# Reading an Interface One Mutation at a Time: A Minibinder for a NUDIX Protein

The target is a NUDIX domain-containing protein from Verrucomicrobiota.

Target sequence: MSAERGRVNLPHKITTLVYLFNARGDLLLLERKRKPNAGLWSPIGGKLDAASGESPHECARREVREEIGVSLHPRDLHLAGIVAEHGYEGDHHWLMFLFECKQPLTALPPPHDEGRFDFIPCGRVGELAIPRTDREVIWPLFQQYRGGFFSVKIDCASQDKFSWELEEAWPAPASI

Starting binder sequence: SSSENRALARNYKAFLLDLHFRALDYKREAEESGSREAAEFSEESKEHARKVLERAKKYLSDEEYQELYRLLYS

Backbone model:
Amino acid sequence: MSAERGRVNLPHKITTLVYLFNARGDLLLLERKRKPNAGLWSPIGGKLDAASGESPHECARREVREEIGVSLHPRDLHLAGIVAEHGYEGDHHWLMFLFECKQPLTALPPPHDEGRFDFIPCGRVGELAIPRTDREVIWPLFQQYRGGFFSVKIDCASQDKFSWELEEAWPAPASI
Amino acid sequence: SSSENRALARNYKAFLLDLHFRALDYKREAEESGSREAAEFSEESKEHARKVLERAKKYLSDEEYQELYRLLYS
Repeated sequence: MSAERGRVNLPHKITTLVYLFNARGDLLLLERKRKPNAGLWSPIGGKLDAASGESPHECARREVREEIGVSLHPRDLHLAGIVAEHGYEGDHHWLMFLFECKQPLTALPPPHDEGRFDFIPCGRVGELAIPRTDREVIWPLFQQYRGGFFSVKIDCASQDKFSWELEEAWPAPASI
Repeated sequence: SSSENRALARNYKAFLLDLHFRALDYKREAEESGSREAAEFSEESKEHARKVLERAKKYLSDEEYQELYRLLYS
């Protein structure tokens, strides 16, 4: 058995997050109404169904369809990043696939039993009650490498010491 | 409240119309390309728009509901 700090054995979850925007470029976020996450804002997303062999694209499309009723073609999604969170809140390791939806929404999805939606200007996203890793790492990297790709590992094993390493990144292609 | 109900009605109408136009866009794509997937997405978007209309019904006048019903089932 390794004696290193990274020997913490925790359950591993695979999830997708989908950034959807309106024509103004504002980010769709859901304010959760149900505990334990009541009052937190998050993008559309959810856990990948590993038992069924669901791919990250399939998961992202299913989550969008389930939460707001919008059917997306795979071409409507760009895989913007991969995020590995080690020991998030001491509960789990997370492997997250971050997608950008390239097809804008023209209207705000109506509220549902999980919460209410709002379109948030990009400059205000960091002001909301969102996870610290989203505020300090994921959202900034998405903005920096938008249209391209990033892969990052985030070490959350210590609540007081949060660190991260950008493992791979490239910018959007020069021409469209 | 009554003011909140009218705001919800406008929100529901805008979103269901978005779904309706998405269905029309996918239908046009399916007709032009023969894509079965586009045809499926068109039908899904129509079904979702109809479900949104039913959720919106309690916030709509009878006239508003019937007008949208005719649109979504035409």

Every structure and every change in binding in these notes comes from a prediction model, not from the lab.

## Trial 1: E37→A

We call the best binder so far the working design; here it is the starting sequence. E37 sits on the binder's second helix, where its side chain forms a salt bridge with the target's R61 and a hydrogen bond with the target's H73. The mutation replaces it with alanine, a small side chain with no charge.

All told, the E37→A variant is predicted to bind the target far more weakly, and the working design stays as it was. The model finds no placement of this variant reliable enough to read contacts from. A likely reason is that alanine can offer R61 no negative charge.

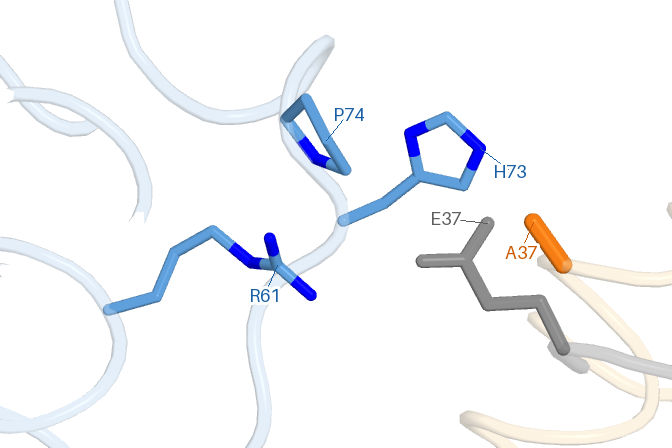
Close-up of E37→A, with the old side chain in gray, the new one in orange and the target's R61, H73 and P74 in blue. In every panel, a dashed line is a polar contact in that particular model; the text follows the consensus of the predictions, so the two can differ.

## Trial 2: Y12→W and R22→A

Both positions lie on the binder's first helix. Y12 rests against the target's P110. R22 packs against the target's V70, and its side chain hydrogen-bonds to the backbone of P104. The first mutation swaps one aromatic ring for a larger one; the second cuts a long, charged side chain down to a methyl group.

With Y12→W and R22→A in place, predicted binding falls sharply, so neither is kept. Again there is no reliable pose to inspect. The loss of arginine's length and charge may well contribute, but the pair was tried together and the blame can't be divided.

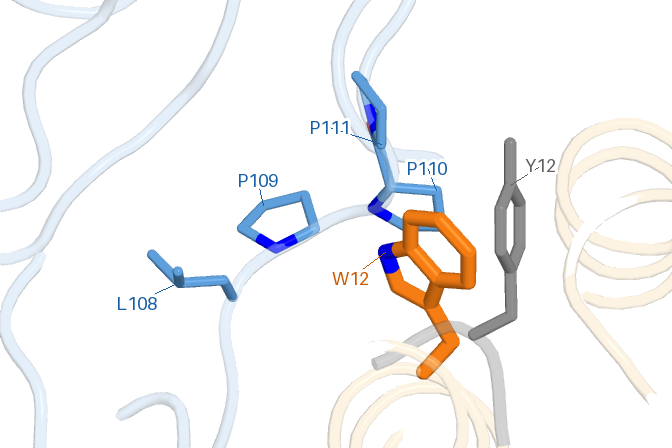
Close-up of Y12→W, with the target's L108, P109, P110 and P111.

## Trial 3: L8→V and F41→A

L8, near the start of the first helix, packs against the target's P111. F41, on the second helix, covers the target's S71, L72 and H73. Both mutations trim hydrophobic side chains, the first by a little and the second by a lot.

For the L8→V, F41→A variant, the computed binding affinity declines greatly, and the working design is unchanged. No dependable pose emerges. Lost hydrophobic bulk is a reasonable suspicion, particularly at position 41, though this trial does not separate the two.

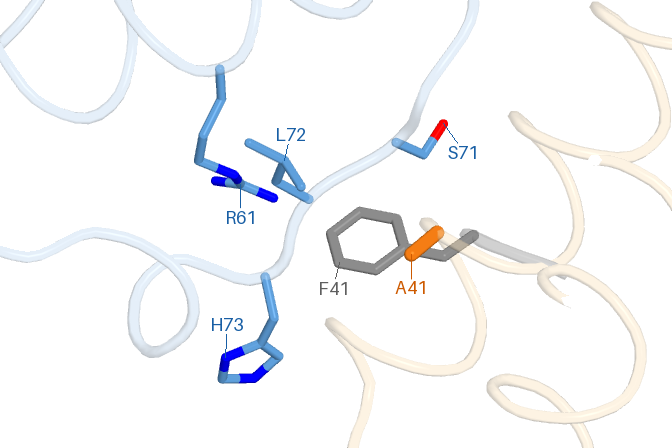
Close-up of F41→A, with the target's R61, S71, L72 and H73.

## Trial 4: Y26→H

Y26 is on the first helix. Its side chain hydrogen-bonds to the backbone of the target's S71 and to the target's D76. Histidine is also a ring that can hydrogen-bond, but it is smaller.

Our calculations indicate that Y26→H is neutral toward complex formation with the target, so the working design keeps its tyrosine. H26 makes only slight contact with S71, and both hydrogen bonds are gone. Elsewhere, the binder's N11 now packs on the target's P110 and its F15 on L108. These small gains may offset the loss.

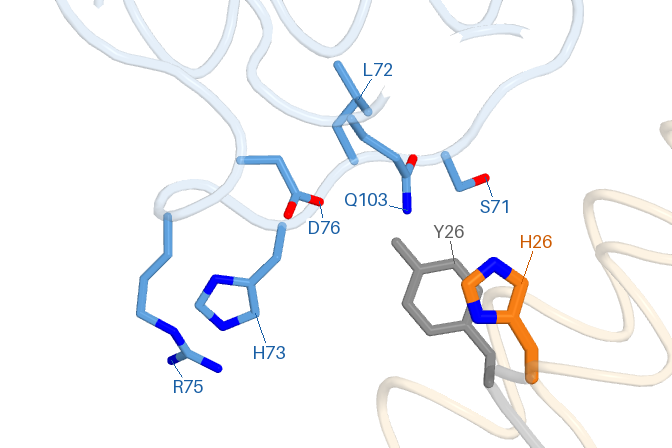
Close-up of Y26→H, with the target's S71, L72, H73, R75, D76 and Q103.

## Trial 5: A14→G and E29→I

A14, on the first helix, only grazes the target's A107. E29, toward the end of the same helix, forms a salt bridge with the target's R75. Glycine removes the one small side chain, and isoleucine replaces an acid with a greasy group.

Tried A14→G with E29→I; binding to the target drops sharply, per model, and the working design stands. There is no trustworthy pose. Isoleucine cannot pair with the charge on R75, which may explain part of the loss. Glycine also tends to loosen helices, so A14→G remains a suspect too.

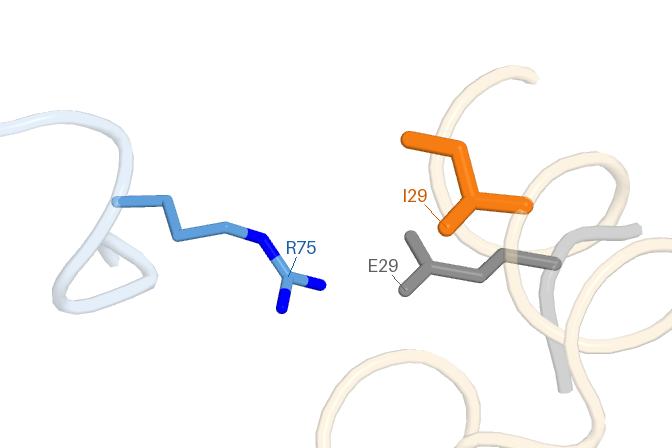
Close-up of E29→I, with the target's R75.

## Trial 6: E37→Q and E44→I

E37 returns, still bridging to the target's R61 and hydrogen-bonding to H73. One helix face along, E44 hydrogen-bonds to the target's S71. Glutamine keeps nearly the shape of glutamate but loses its charge; isoleucine gives up polarity altogether.

With E37→Q and E44→I, the binder's predicted hold on the target loosens, and neither mutation is carried forward. Q37 has no lasting contact with the target, and I44 just brushes S71. The binder's H48 stops packing on G69, while Y26 moves its hydrogen bond from the backbone of S71 to that of H73. F15 gains packing on V70, and D18 a hydrogen bond to the backbone of T106. The likely cost is lost charge and polarity, in shares we can't assign.

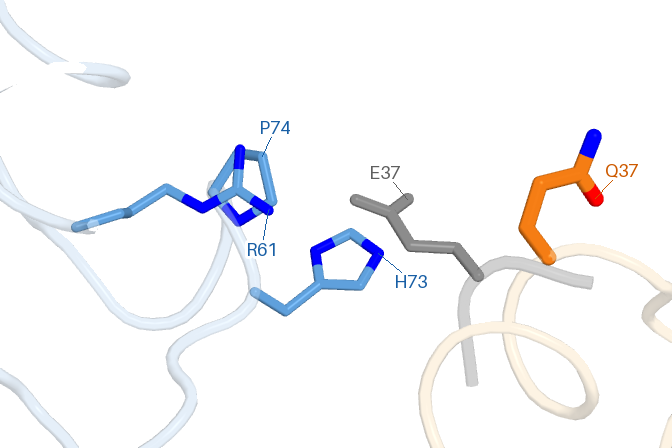
Close-up of E37→Q, with the target's R61, H73 and P74.

## Trial 7: F15→Y and E29→V

F15, in the middle of the first helix, packs against the target's I68, A107, P109 and P110. E29 holds its salt bridge with the target's R75. Tyrosine adds a hydroxyl group to the ring, and valine removes the acid.

All told, the F15→Y, E29→V variant is predicted to bind the target far more weakly, and the working design is retained. The pose is too uncertain to show new contacts. A polar hydroxyl may sit poorly among hydrophobic neighbors, and valine leaves R75 without a partner; either or both could matter.

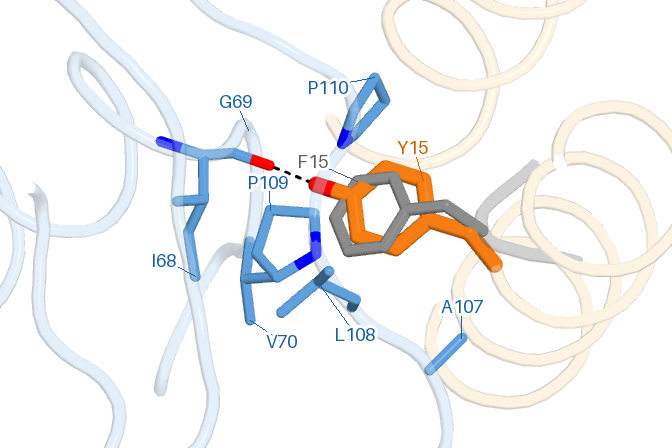
Close-up of F15→Y, with the target's I68, G69, V70, A107, L108, P109 and P110.

## Trial 8: E29→M and E37→D

This trial touches both of the binder's glutamates that pair with target arginines: E29 with R75, and E37 with R61. E37 also hydrogen-bonds to the target's H73. Methionine is long but uncharged. Aspartate keeps the negative charge on a shorter side chain.

With E29→M and E37→D in place, predicted binding falls sharply, and the working design does not change. Once more, no pose is firm enough to interpret. Methionine cannot form a salt bridge, and aspartate may be too short to replace glutamate, but the trial does not tell us which matters more.

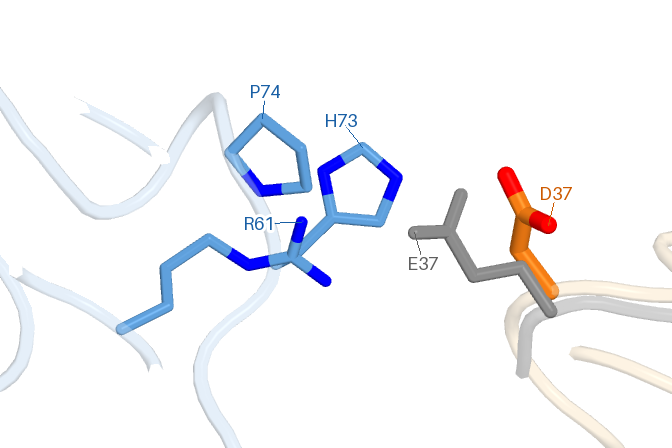
Close-up of E37→D, with the target's R61, H73 and P74.

## Trial 9: S33→T and F41→I

S33, at the end of the first helix, has no steady contact with the target. F41 packs on the target's S71, L72 and H73. Here the ring gives way to isoleucine, which is smaller but still hydrophobic.

For the S33→T, F41→I variant, the predicted binding affinity improves, and both mutations enter the working design. T33 still touches nothing steadily. I41 keeps S71 and H73 but gives up L72. N11 now packs on the target's L108, F15 on V70 and D18 on T106. In exchange, R22 loses its contacts with V70 and the backbone of P104, and Y26 its hydrogen bond to the backbone of S71. Isoleucine may simply fit better here, though S33→T could also contribute.

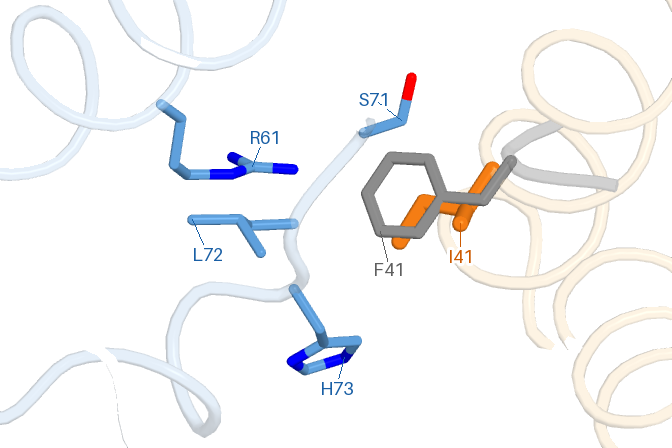
Close-up of F41→I, with the target's R61, S71, L72 and H73.

## Trial 10: R22→N

In the new working design, R22 hydrogen-bonds through its side chain to the backbone of the target's S71 and forms a salt bridge with the target's D76. Asparagine is polar, but shorter and uncharged.

Our calculations indicate that R22→N strongly disfavors complex formation with the target, so arginine stays. N22 finds a hydrogen bond with the target's Q103, and the binder's Y26 gains one with D76. Neither appears to make up for the loss of arginine's reach and charge. This mutation was tried alone, so the result belongs to position 22.

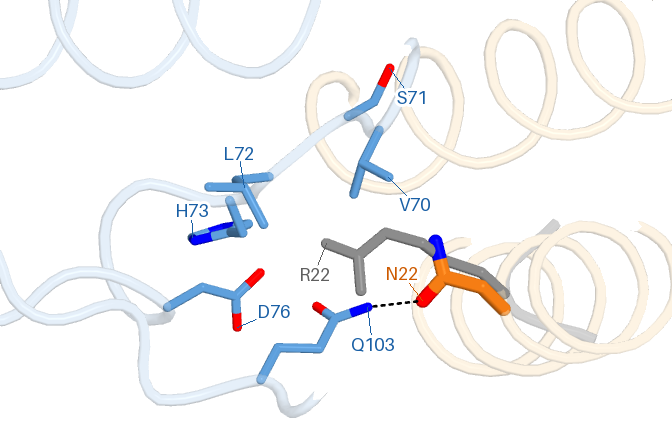
Close-up of R22→N, with the target's V70, S71, L72, H73, D76 and Q103.

## Trial 11: V52→L

V52, on the second helix, makes only slight contact with the target's P110. Leucine is also hydrophobic, but larger.

Tried V52→L; binding to the target rises, per model, and leucine joins the working design. L52 now packs properly on P110. R22 regains packing on V70, and E37 packs on H73, while N11 loses its packing on L108 and D18 its packing on T106. The extra bulk probably lets leucine cover the proline better.

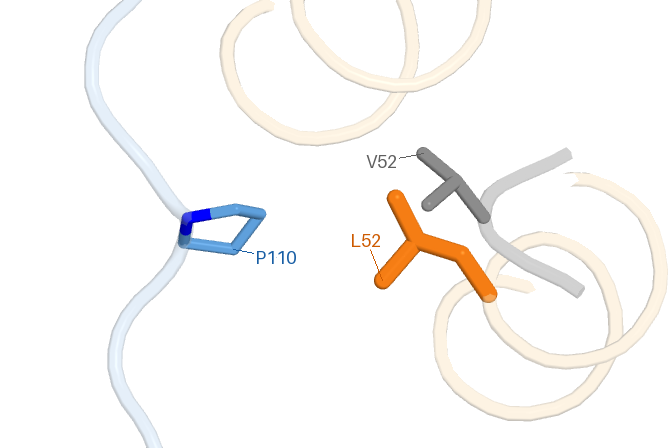
Close-up of V52→L, with the target's P110.

## Trial 12: F15→V and H48→S

F15 now packs against six target residues: I68, V70, A107, L108, P109 and P110. H48, on the second helix, packs on the target's R65 and G69, and its side chain hydrogen-bonds to the backbone of G69. Both mutations put a smaller side chain in place of a ring.

With F15→V and H48→S, the binder's predicted hold on the target loosens, and the working design keeps both rings. V15 touches only P110. S48 keeps the hydrogen bond and the packing on G69 but loses R65. The shrunken contact at position 15 is the likelier cause, though the trial does not isolate it.

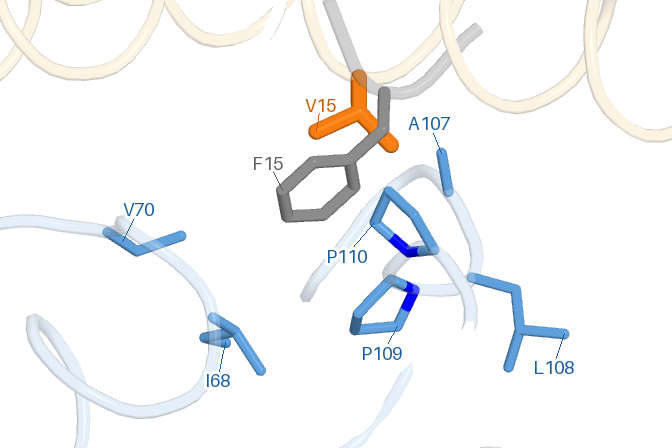
Close-up of F15→V, with the target's I68, V70, A107, L108, P109 and P110.

## Trial 13: E29→R and E44→D

E29 still bridges to the target's R75, and E44 hydrogen-bonds to and packs on the target's S71. The first mutation reverses a charge; the second shortens an acid.

All told, the E29→R, E44→D variant is predicted to bind the target more weakly, and neither mutation is kept. R29 has no steady contact. D44 keeps its hydrogen bond to S71 and even gains a salt bridge with the target's R65. F15 loses its packing on V70, and Y26 its packing on H73. Putting a positive charge where R75 had a negative partner is a plausible cause.

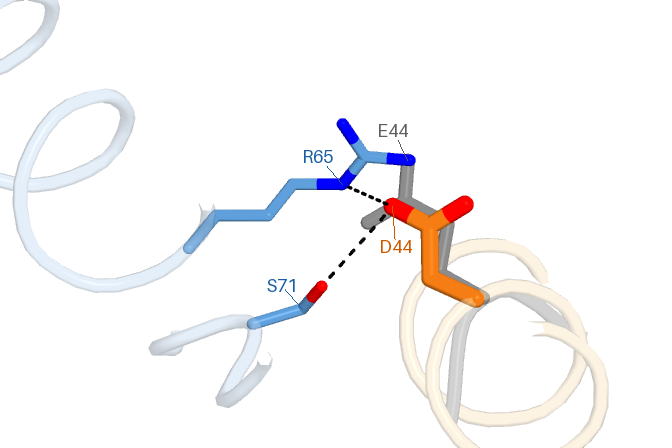
Close-up of E44→D, with the target's R65 and S71.

## Trial 14: Y26→R and E37→P

In the working design, Y26 packs on the target's H73. E37 bridges to the target's R61 and packs on H73 and P74. Arginine brings a positive charge to position 26, and proline removes the one at 37 that is negative.

With Y26→R and E37→P in place, predicted binding falls sharply, and the working design is unchanged. R26 forms a salt bridge with the target's D76 but also lies close to the like-charged R75. P37 hardly meets H73. F15 and R22 both lose V70, and R22 trades its hydrogen bond to the backbone of S71 for one to the backbone of P104. Losing the acid opposite R61 probably hurts, with the crowding of positive charge a possible second factor.

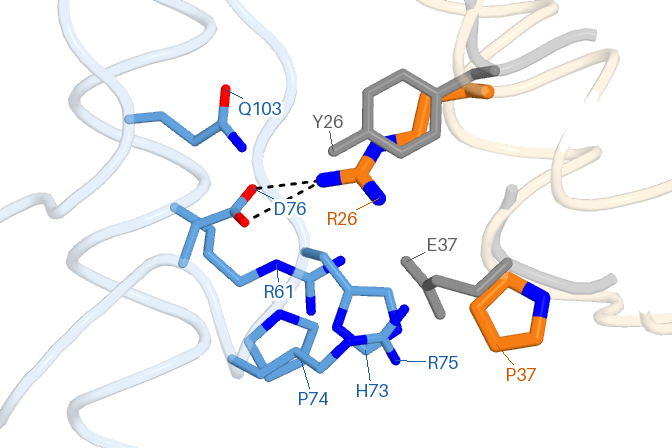
Close-up of Y26→R and E37→P, with the target's R61, H73, P74, R75, D76 and Q103.

## Trial 15: D18→S and A56→G

D18, on the first helix, hydrogen-bonds to the target's T106 and to the backbone of A107. A56, on the second helix, has no steady contact. Serine is smaller and uncharged, and glycine has no side chain.

For the D18→S, A56→G variant, the predicted binding affinity improves, and both mutations are carried forward. Yet S18 only skims T106 and A107, G56 touches nothing steadily, and R22 loses its salt bridge with D76. The contacts do not explain the gain, nor show which mutation brings it.

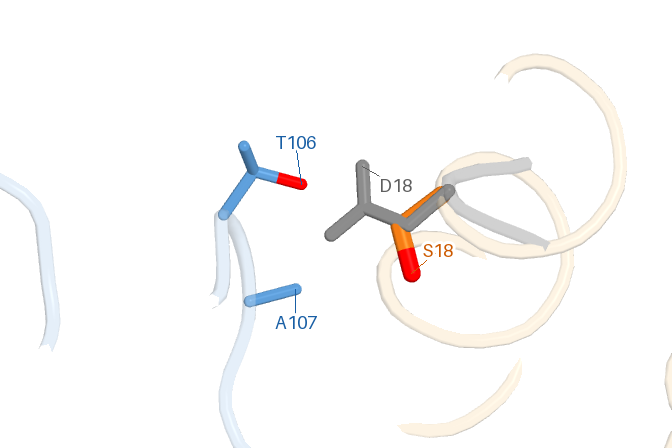
Close-up of D18→S, with the target's T106 and A107.

## Trial 16: Y12→M and I41→T

Y12 packs on the target's P110, and I41 on the target's S71 and H73. Methionine is flexible and hydrophobic but has no ring. Threonine is branched like isoleucine, but smaller and more polar.

Our calculations indicate that Y12→M with I41→T strongly disfavors complex formation with the target, so the working design stays put. No reliable pose is available. Weaker hydrophobic contact at 41 and the missing ring at 12 are both plausible causes, and they remain entangled.

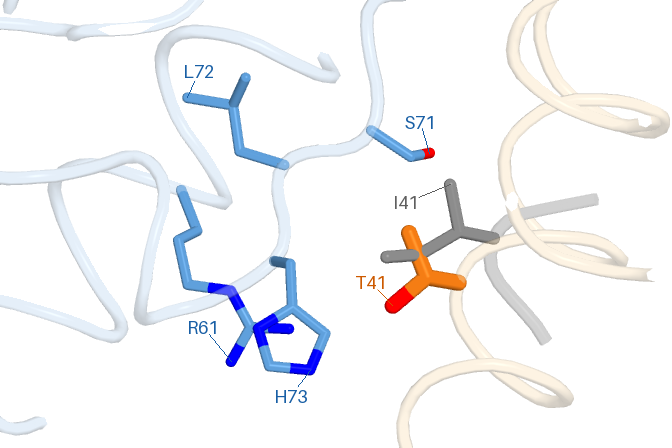
Close-up of I41→T, with the target's R61, S71, L72 and H73.

## The final design

The overall best is the working design from Trial 15, carrying D18→S, S33→T, F41→I, V52→L and A56→G. It is predicted to bind far more strongly than the starting sequence.

Final binder sequence: SSSENRALARNYKAFLLSLHFRALDYKREAEETGSREAAEISEESKEHARKLLERGKKYLSDEEYQELYRLLYS

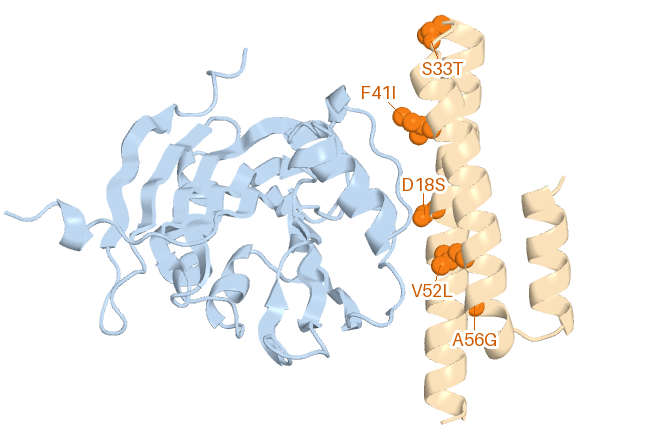
The whole final complex, with the target in pale blue, the binder in pale orange and the side chains that differ from the start as orange spheres.

## What this target wants from a binder

The predictions favor hydrophobic side chains against the target's proline-rich loop, P109 to P111. F15 is the broadest contact there, and both tyrosine and valine fared worse in its place, each alongside another mutation. Leucine at 52 is the clearest gain, since it was tested alone. L8 and Y12 also pack on this loop, but their replacements were only tried in company.

They also favor acids facing the target's arginines. At 37, opposite R61, glutamate outdid alanine in a solo test, and glutamine, aspartate and proline all did worse in pairs. At 29, opposite R75, every replacement came with a partner and every one lost, so glutamate is the safer choice.

Position 22 wants arginine: asparagine alone was costly. Its salt bridge with D76 seems dispensable, because the final design lacks it. Position 41 favors a hydrophobic side chain of middling size, with isoleucine ahead of phenylalanine, and alanine and threonine faring badly, always in pairs. Position 26 tolerates histidine, while arginine there is doubtful.

What to avoid, then, is shrinking the hydrophobic contacts or removing the acids that face R61 and R75. Position 18 is a reminder that a visible hydrogen bond is not always worth keeping: the design improved without it, for reasons the contacts leave open.